Target, peptidoglycan-associated lipoprotein from Betaproteobacteria: MLKQSLSALAVVTLLAACASTKPADPNANANAAGANQGATAGQMTSGNVDPLKDPNNILSKRSVYFDFDSSAVKGEYRPVVEAHAQYLKQNTARKAQIQGNTDARGSREYNLALGQRRSESVKQAMRVLGVPEAQLEAVSFGKEKPRATGTTAADYAENRRADVVYDGE

Starting binder, a nanobody (VHH) of 119 residues: QLQLVESGGGLVQPGGSLRLSCEASGFALSNRLMYWYRQAPGKQRELVAFIFPSGSKYYADSVKGRFTISRDNAKNTVYLQMNSLRPEDTAIYYCVTAELSGRWLHMYWGKGTPVTVSS

Modelled complex:
Amino acid sequence: MLKQSLSALAVVTLLAACASTKPADPNANANAAGANQGATAGQMTSGNVDPLKDPNNILSKRSVYFDFDSSAVKGEYRPVVEAHAQYLKQNTARKAQIQGNTDARGSREYNLALGQRRSESVKQAMRVLGVPEAQLEAVSFGKEKPRATGTTAADYAENRRADVVYDGE
Amino acid sequence: QLQLVESGGGLVQPGGSLRLSCEASGFALSNRLMYWYRQAPGKQRELVAFIFPSGSKYYADSVKGRFTISRDNAKNTVYLQMNSLRPEDTAIYYCVTAELSGRWLHMYWGKGTPVTVSS
Repeated sequence: MLKQSLSALAVVTLLAACASTKPADPNANANAAGANQGATAGQMTSGNVDPLKDPNNILSKRSVYFDFDSSAVKGEYRPVVEAHAQYLKQNTARKAQIQGNTDARGSREYNLALGQRRSESVKQAMRVLGVPEAQLEAVSFGKEKPRATGTTAADYAENRRADVVYDGE
Repeated sequence: QLQLVESGGGLVQPGGSLRLSCEASGFALSNRLMYWYRQAPGKQRELVAFIFPSGSKYYADSVKGRFTISRDNAKNTVYLQMNSLRPEDTAIYYCVTAELSGRWLHMYWGKGTPVTVSS
């Protein structure tokens, strides 16, 4: 899996380059995702806003959530997956790491493996949508990097997720 | 710099055994989660096993009961003992570790050691 993300090793280029690469983030390219789509009434965003950071843009949604003990990508997250897949296809130099996470129940070992299956499920969904393998890497934190640290059902639900993280972030 | 060097691969008959070694340099593996992955010809890489600093271990179902991961912190080395080898275990085996920098998990791969199981 990770070897076909040879460009994950190009993470080196991405991370080493991010501060000094001369911003491969050309939302400055003015053609940011959707630049050629024509404005709707009220114009979605100005040309200088990074769509990944614009709270009004679906691309600011970075997480796909999962049911307990599941790695299936639920239909309600299809729009998020599709938006990021389209963004990656339009920005062929960008790379994304899909980071799988679990809630705290169960062993560390079980959860590291479950997180990997979650990230692979999202990666595969993007691959089906046409994103090249070289732009994607699926990894896992298991339960080791919780977003929510409590033990309520809501905390557990928040941690059952896969996050889309872009190079340079 | 951080390097991982695998060794111990080779040609072996079905039912045989091999012991893979992964010597780390540039960091102490005693505090690191260490993995073994493999990639068969024409297939995607797959996770085989991992070992936490605590010594807790995981094995993929396809190798459970036949493979054993271990570490020797004094030699800065991780091992994969492979017993009862089958033709489907034929692959390049990679030693891997990860390091978080910012929000990106950097995966560091060794060069791999080939294992061929055939009669």

The site spanned a helical patch on the target (R108, E109, L112, A113) and a set of strands and adjoining loops (including Q97, Q99, V139, F141 and V165). CDR1 and CDR2 of the starting binder faced the helix, while CDR3 lay against the strands and loops. Residues are numbered sequentially along each chain, without an antibody numbering scheme.

All structures and binding effects were computed, not measured. Each candidate was made from the baseline, meaning the best design up to that point, and compared with it.

## Candidate 1: L105F

With L105F on the binder, predicted affinity fell far below the baseline. In CDR3, L105 had rested against target V139 and F141 and hydrogen-bonded through its backbone to target Q97. The variant could not be placed reliably on the target, so it is only an inference that the ring was too bulky. L105 stayed.

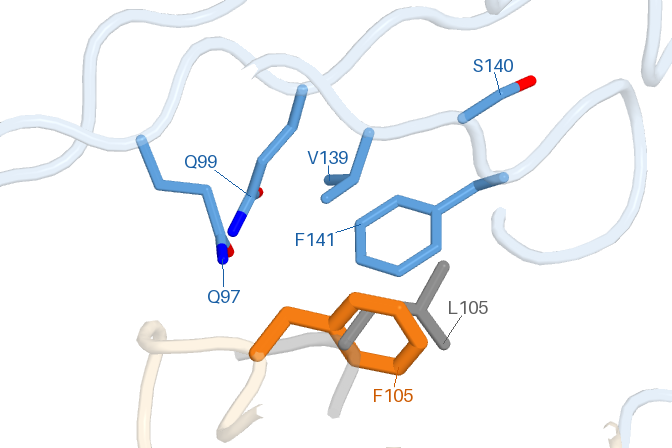
L105F, with the old side chain in gray, the new one in orange, and target Q97, Q99, V139, S140 and F141 in blue. These views use one predicted model apiece and draw its polar contacts as dashes; some don't hold up in repeat predictions, and the text doesn't count them.

## Candidate 2: W104I

The W104I variant was predicted to bind much less tightly than the baseline. The CDR3 tryptophan had spread across target K95 to Q97 and V165 to D167. Isoleucine gave no dependable pose, perhaps because a compact, branched side chain cannot cover the same surface as a broad ring. The edit was dropped.

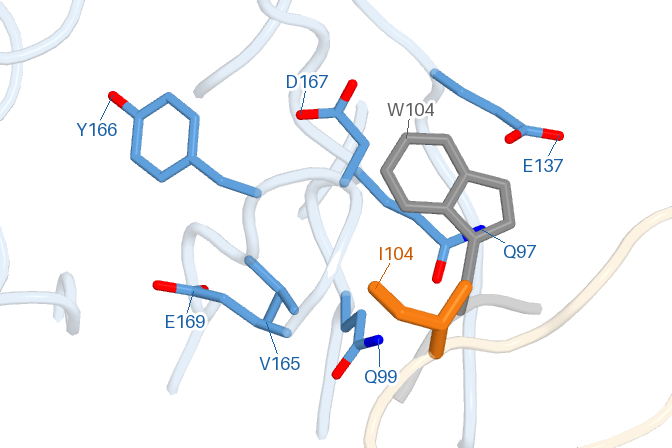
W104I beside target residues including Q97, V165, Y166 and D167.

## Candidate 3: L33I

L33I, when placed in the baseline, shifted predicted binding favorably. Both side chains at this CDR1 position touched target L112, but the binder settled differently and its M107 gained contact with target E137. Branching nearer the backbone may have improved the fit, though the local contact alone did not explain the gain. L33I was carried forward.

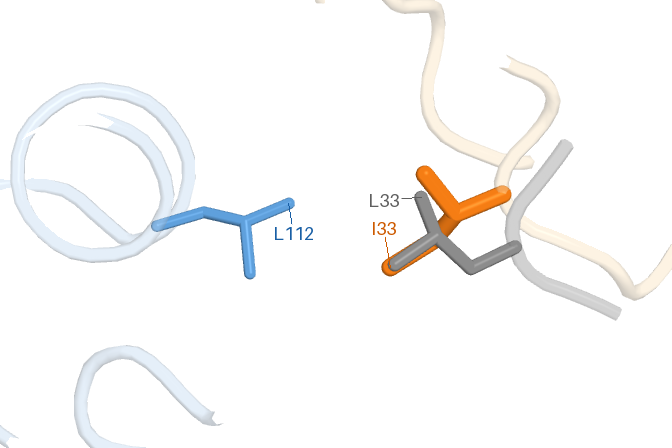
L33I beside target L112.

## Candidate 4: Y58P

For the Y58P variant, binding was predicted to deteriorate. Y58 in CDR2 had leaned on target A113, whereas proline met target E109 in an altered pose, and binder Q44 lost touch with target E133. Both the missing ring and proline's constrained backbone could have contributed. The baseline kept Y58.

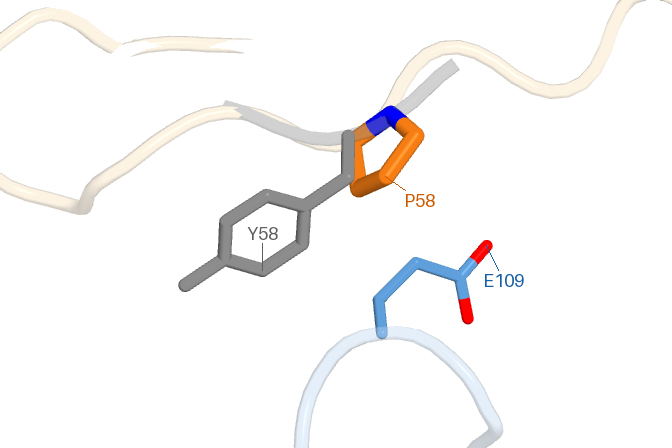
Y58P near target E109, with the old binder overlaid on the new pose.

## Candidate 5: F50K

The computed result for F50K was a large loss of binding relative to the baseline. There, F50 in CDR2 covered target E109, L112 and A113; with lysine, no trustworthy arrangement emerged. A charged group probably suited this largely nonpolar patch poorly, despite the nearby glutamate. F50 was retained.

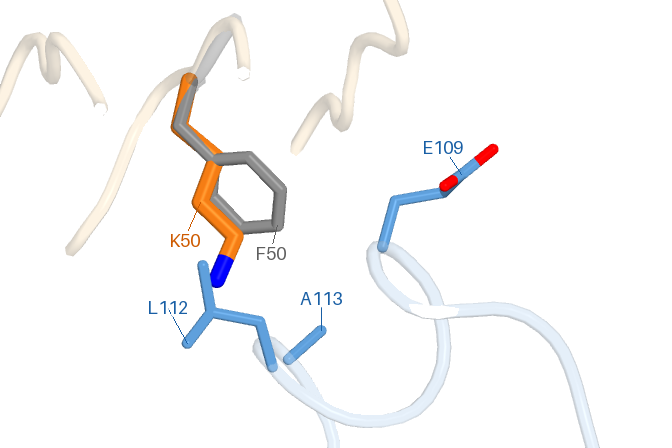
F50K overlaid on the earlier design's pose, with target E109, L112 and A113.

## Candidate 6: F52R

With F52R on the binder, predicted affinity decreased relative to the baseline. The CDR2 phenylalanine had lain across target R108, E109 and L112. Of these, arginine kept only L112, while reaching target E144 and hydrogen-bonding to the backbone of target S140. The new contacts apparently did not replace a ring against the helix, and the edit was discarded.

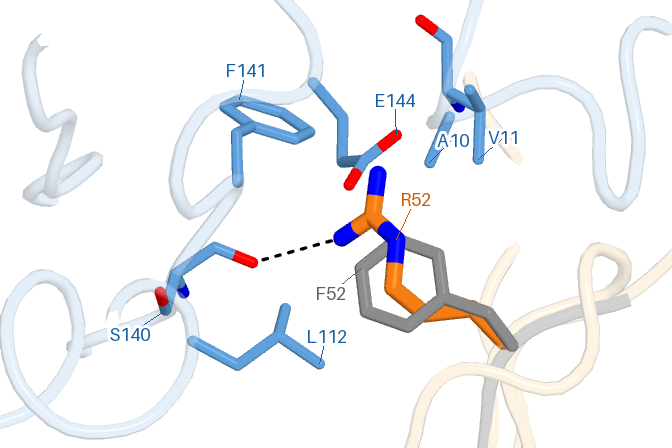
F52R with target residues including L112, S140, F141 and E144, the old binder overlaid on the new pose.

## Candidate 7: Y58E

The Y58E variant was modelled as binding far less tightly than the baseline. Like proline, glutamate traded target A113 for target E109 as the binder moved, and binder M107 came away from target E137. Bringing acidic side chains together may have added to the cost of removing tyrosine. The baseline was unchanged.

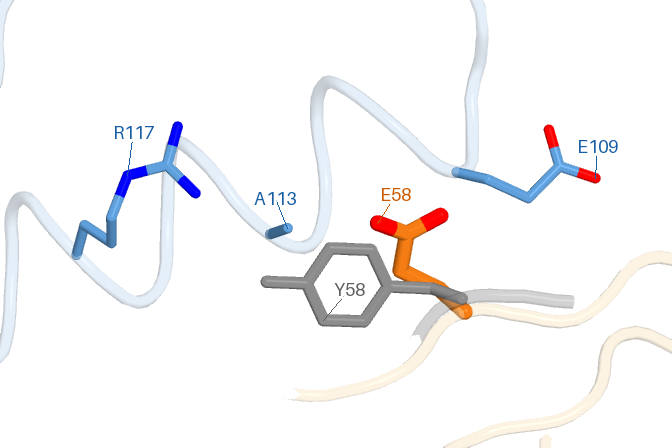
Y58E with target E109, A113 and R117.

## Candidate 8: F52Y

Placing F52Y in the baseline moved predicted binding in a favorable direction. Tyrosine preserved the ring's contacts with target R108, E109 and L112. Its hydroxyl may suit the charged surroundings, but no new hydrogen bond appeared to account for the gain. F52Y joined L33I in the baseline.

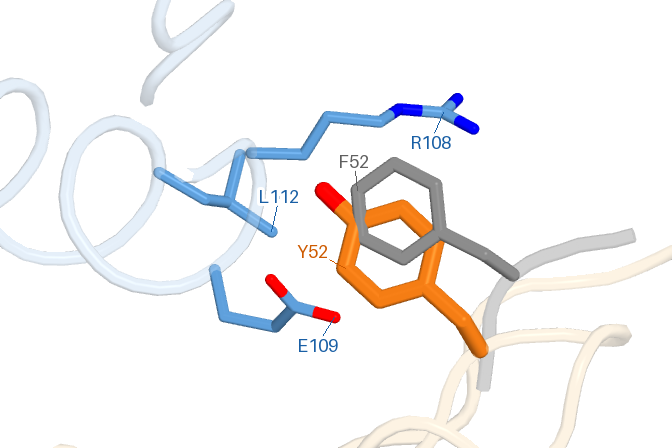
F52Y with target R108, E109 and L112.

## Candidate 9: Y52K

For Y52K, binding was expected to deteriorate sharply. Lysine gave up the ring's contacts with the helix and put a positive charge near target R108, where repulsion was plausible. As the pose changed, binder S56 and Y58 also lost their packing against target E109 and A113, respectively. Y52 stayed.

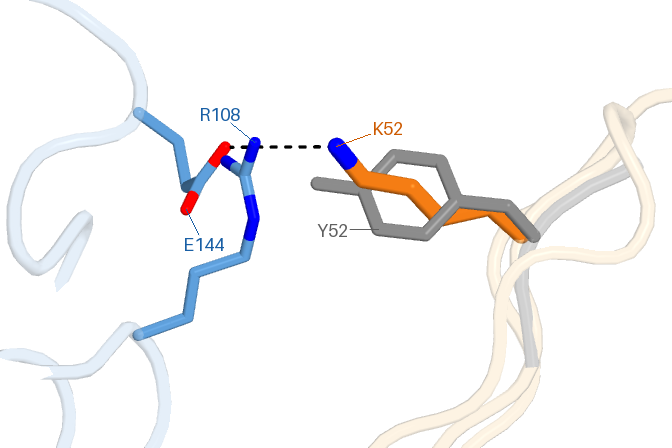
Y52K with target R108 and E144, the old binder overlaid on the new pose.

## Candidate 10: L100E

The result for L100E was a predicted gain in binding over the baseline. Leucine at this CDR3 position had touched target F141. Glutamate kept that contact and added a salt bridge to target K145, suggesting that its methylene groups supplied enough packing while its tip paired with the opposite charge. L100E was adopted alongside L33I/F52Y.

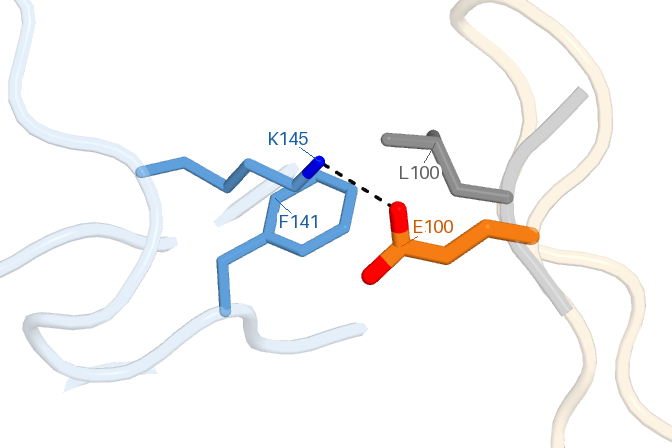
L100E with target F141 and K145.

## Candidate 11: Y52S

With Y52S on the binder, computed affinity dropped far below the baseline. Serine held no lasting contact where tyrosine had spanned the helix. The binder moved, separating its I33 and Y35 from target L112 and its F50 from target E109. New contacts from binder Q44, Y58 and R103 to target E133, Q116 and E169, respectively, evidently did not compensate. The edit was not kept.

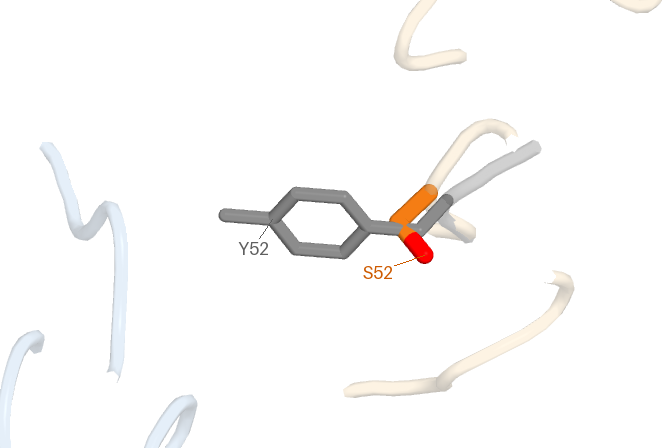
Y52S with the old binder overlaid on the new pose and no target residue near enough to draw.

## Candidate 12: E100W

The E100W variant was predicted to hold the target much more weakly than the baseline. It removed the glutamate that had touched target F141 and paired with target K145, and no reliable pose was found. Lost charge pairing and added bulk were both possible causes. E100 remained.

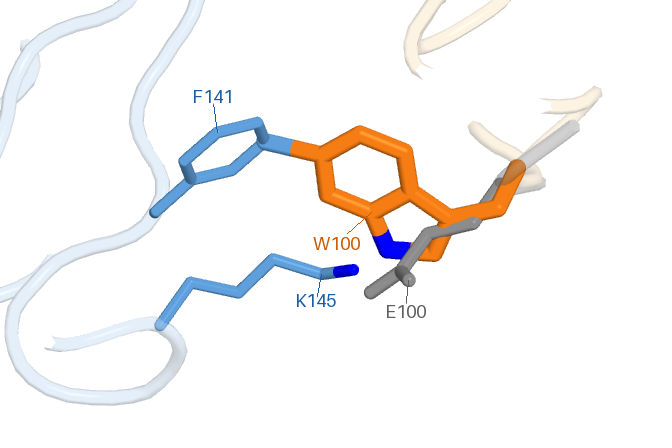
E100W with target F141 and K145.

## Candidate 13: R103Q

R103Q, introduced into the baseline, caused a large unfavorable shift in predicted binding. The backbone at this CDR3 position still hydrogen-bonded to target Q99, but the contact with target V165 disappeared. Arginine's reach or charge may have mattered, although this modest change in contacts did not fully explain so large a loss. R103 was kept.

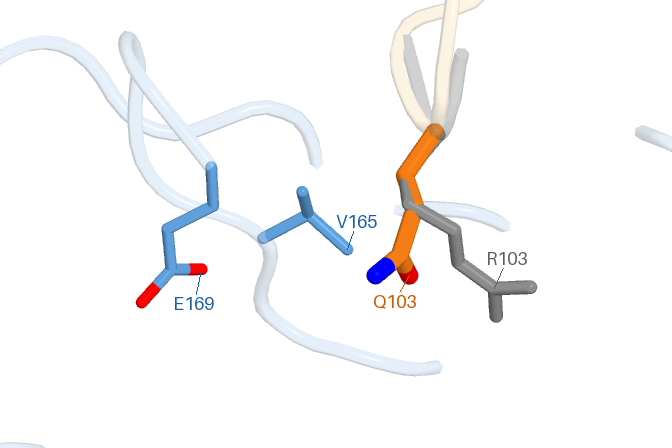
R103Q with target V165 and E169.

## Candidate 14: Y58T

For Y58T, modelled binding worsened greatly. Threonine met target E109 instead of A113, and the repositioned binder lost contact from its I33 to target L112 and from its F50 and Y52 to target E109. Binder R103 gained a backbone hydrogen bond with target E169, and binder W104 reached target K95. Y58 was retained; since every replacement moved the pose, it probably helped set the binder's orientation.

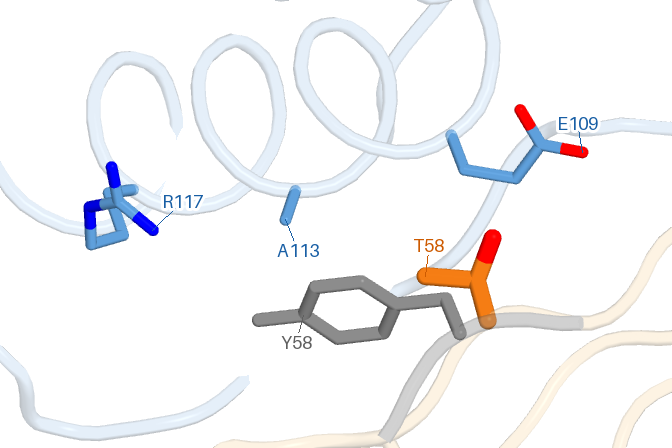
Y58T with target E109, A113 and R117.

## Candidate 15: W104Y

The prediction for W104Y was a loss of binding relative to the baseline. Tryptophan had covered target A96, Q97 and V165 to D167, while tyrosine held only Q97. Together with the isoleucine result, this suggested that the full breadth of the indole mattered. The baseline kept W104.

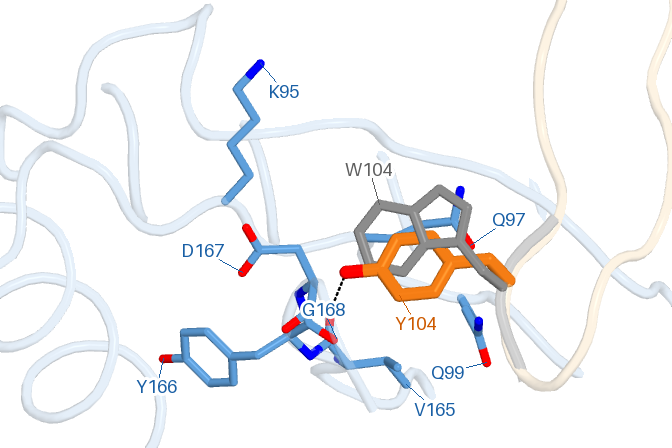
W104Y with target residues including Q97, V165, Y166 and D167.

## Candidate 16: I33V

With I33V on the binder, predicted affinity declined from the baseline. Isoleucine had sat against target L112, which valine only grazed. Valine has the same branching but is a carbon shorter, so reach was the likely difference. I33 stayed.

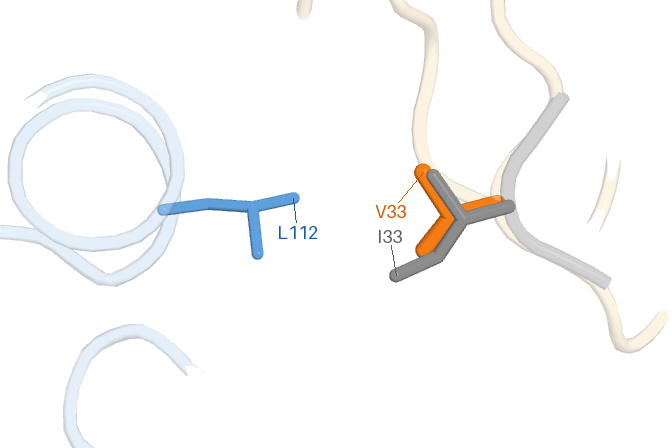
I33V beside target L112.

## Candidate 17: L105Q

The L105Q variant was expected to bind less tightly than the baseline. Glutamine preserved leucine's contacts with target Q97, V139 and F141 and even added a hydrogen bond to the backbone of target S140. Drawing an amide out of water onto a nonpolar surface may have cost more than that bond returned. The edit was dropped.

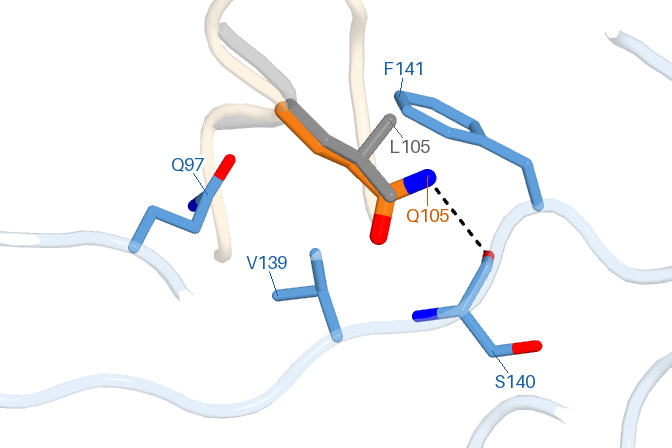
L105Q with target Q97, V139, S140 and F141.

## Candidate 18: F50R

F50R, when placed in the baseline, shifted predicted binding strongly for the worse. Phenylalanine had covered target E109, L112 and A113, and arginine, like lysine before it, left the binder without a credible placement. Both results suggested that a flexible, positive side chain was a poor substitute for this ring. F50 remained.

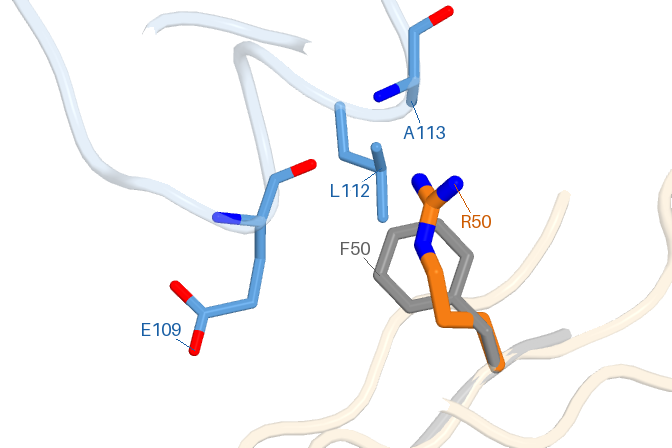
F50R overlaid on the earlier design's pose, with target E109, L112 and A113.

## Final design

The best design was L33I/F52Y/L100E. It was predicted to bind far better than the starting nanobody, and its interface was modelled with confidence.

Final sequence: QLQLVESGGGLVQPGGSLRLSCEASGFALSNRIMYWYRQAPGKQRELVAFIYPSGSKYYADSVKGRFTISRDNAKNTVYLQMNSLRPEDTAIYYCVTAEESGRWLHMYWGKGTPVTVSS

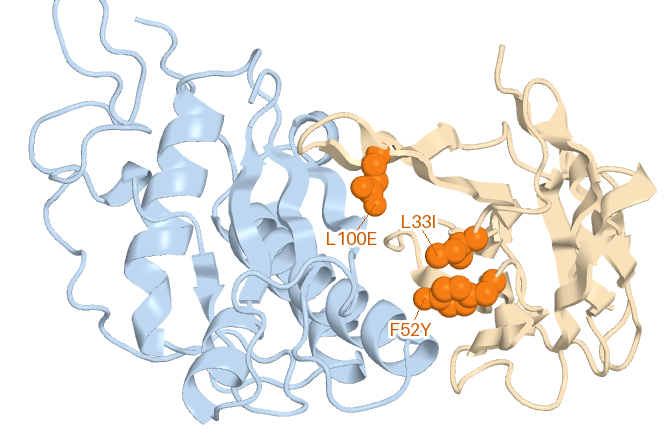
The whole final complex, with the target in pale blue, the binder in pale orange and the side chains of L33I/F52Y/L100E as orange spheres.

## What the target wants from a binder

Against the target helix, the predictions favored isoleucine at binder position 33 and aromatic rings at 50, 52 and 58, together covering target R108, E109, L112 and A113. Tyrosine was preferred to phenylalanine at 52. Along the strands and loops, they favored an acidic residue at binder position 100 facing target K145, a long arginine at 103, a broad tryptophan at 104, and a moderately sized, nonpolar leucine at 105. The backbones of binder R103 and L105 supplied hydrogen bonds to target Q99 and Q97.

The predictions argued against replacing the binder's CDR2 rings with charged or small residues, shrinking its side chains at 33, 103 or 104, and adding aromatic bulk at 100 or 105. An extra hydrogen bond did not by itself help, as glutamine at 105 showed. The charged edit that improved predicted binding kept the existing packing and met an opposite charge on the target.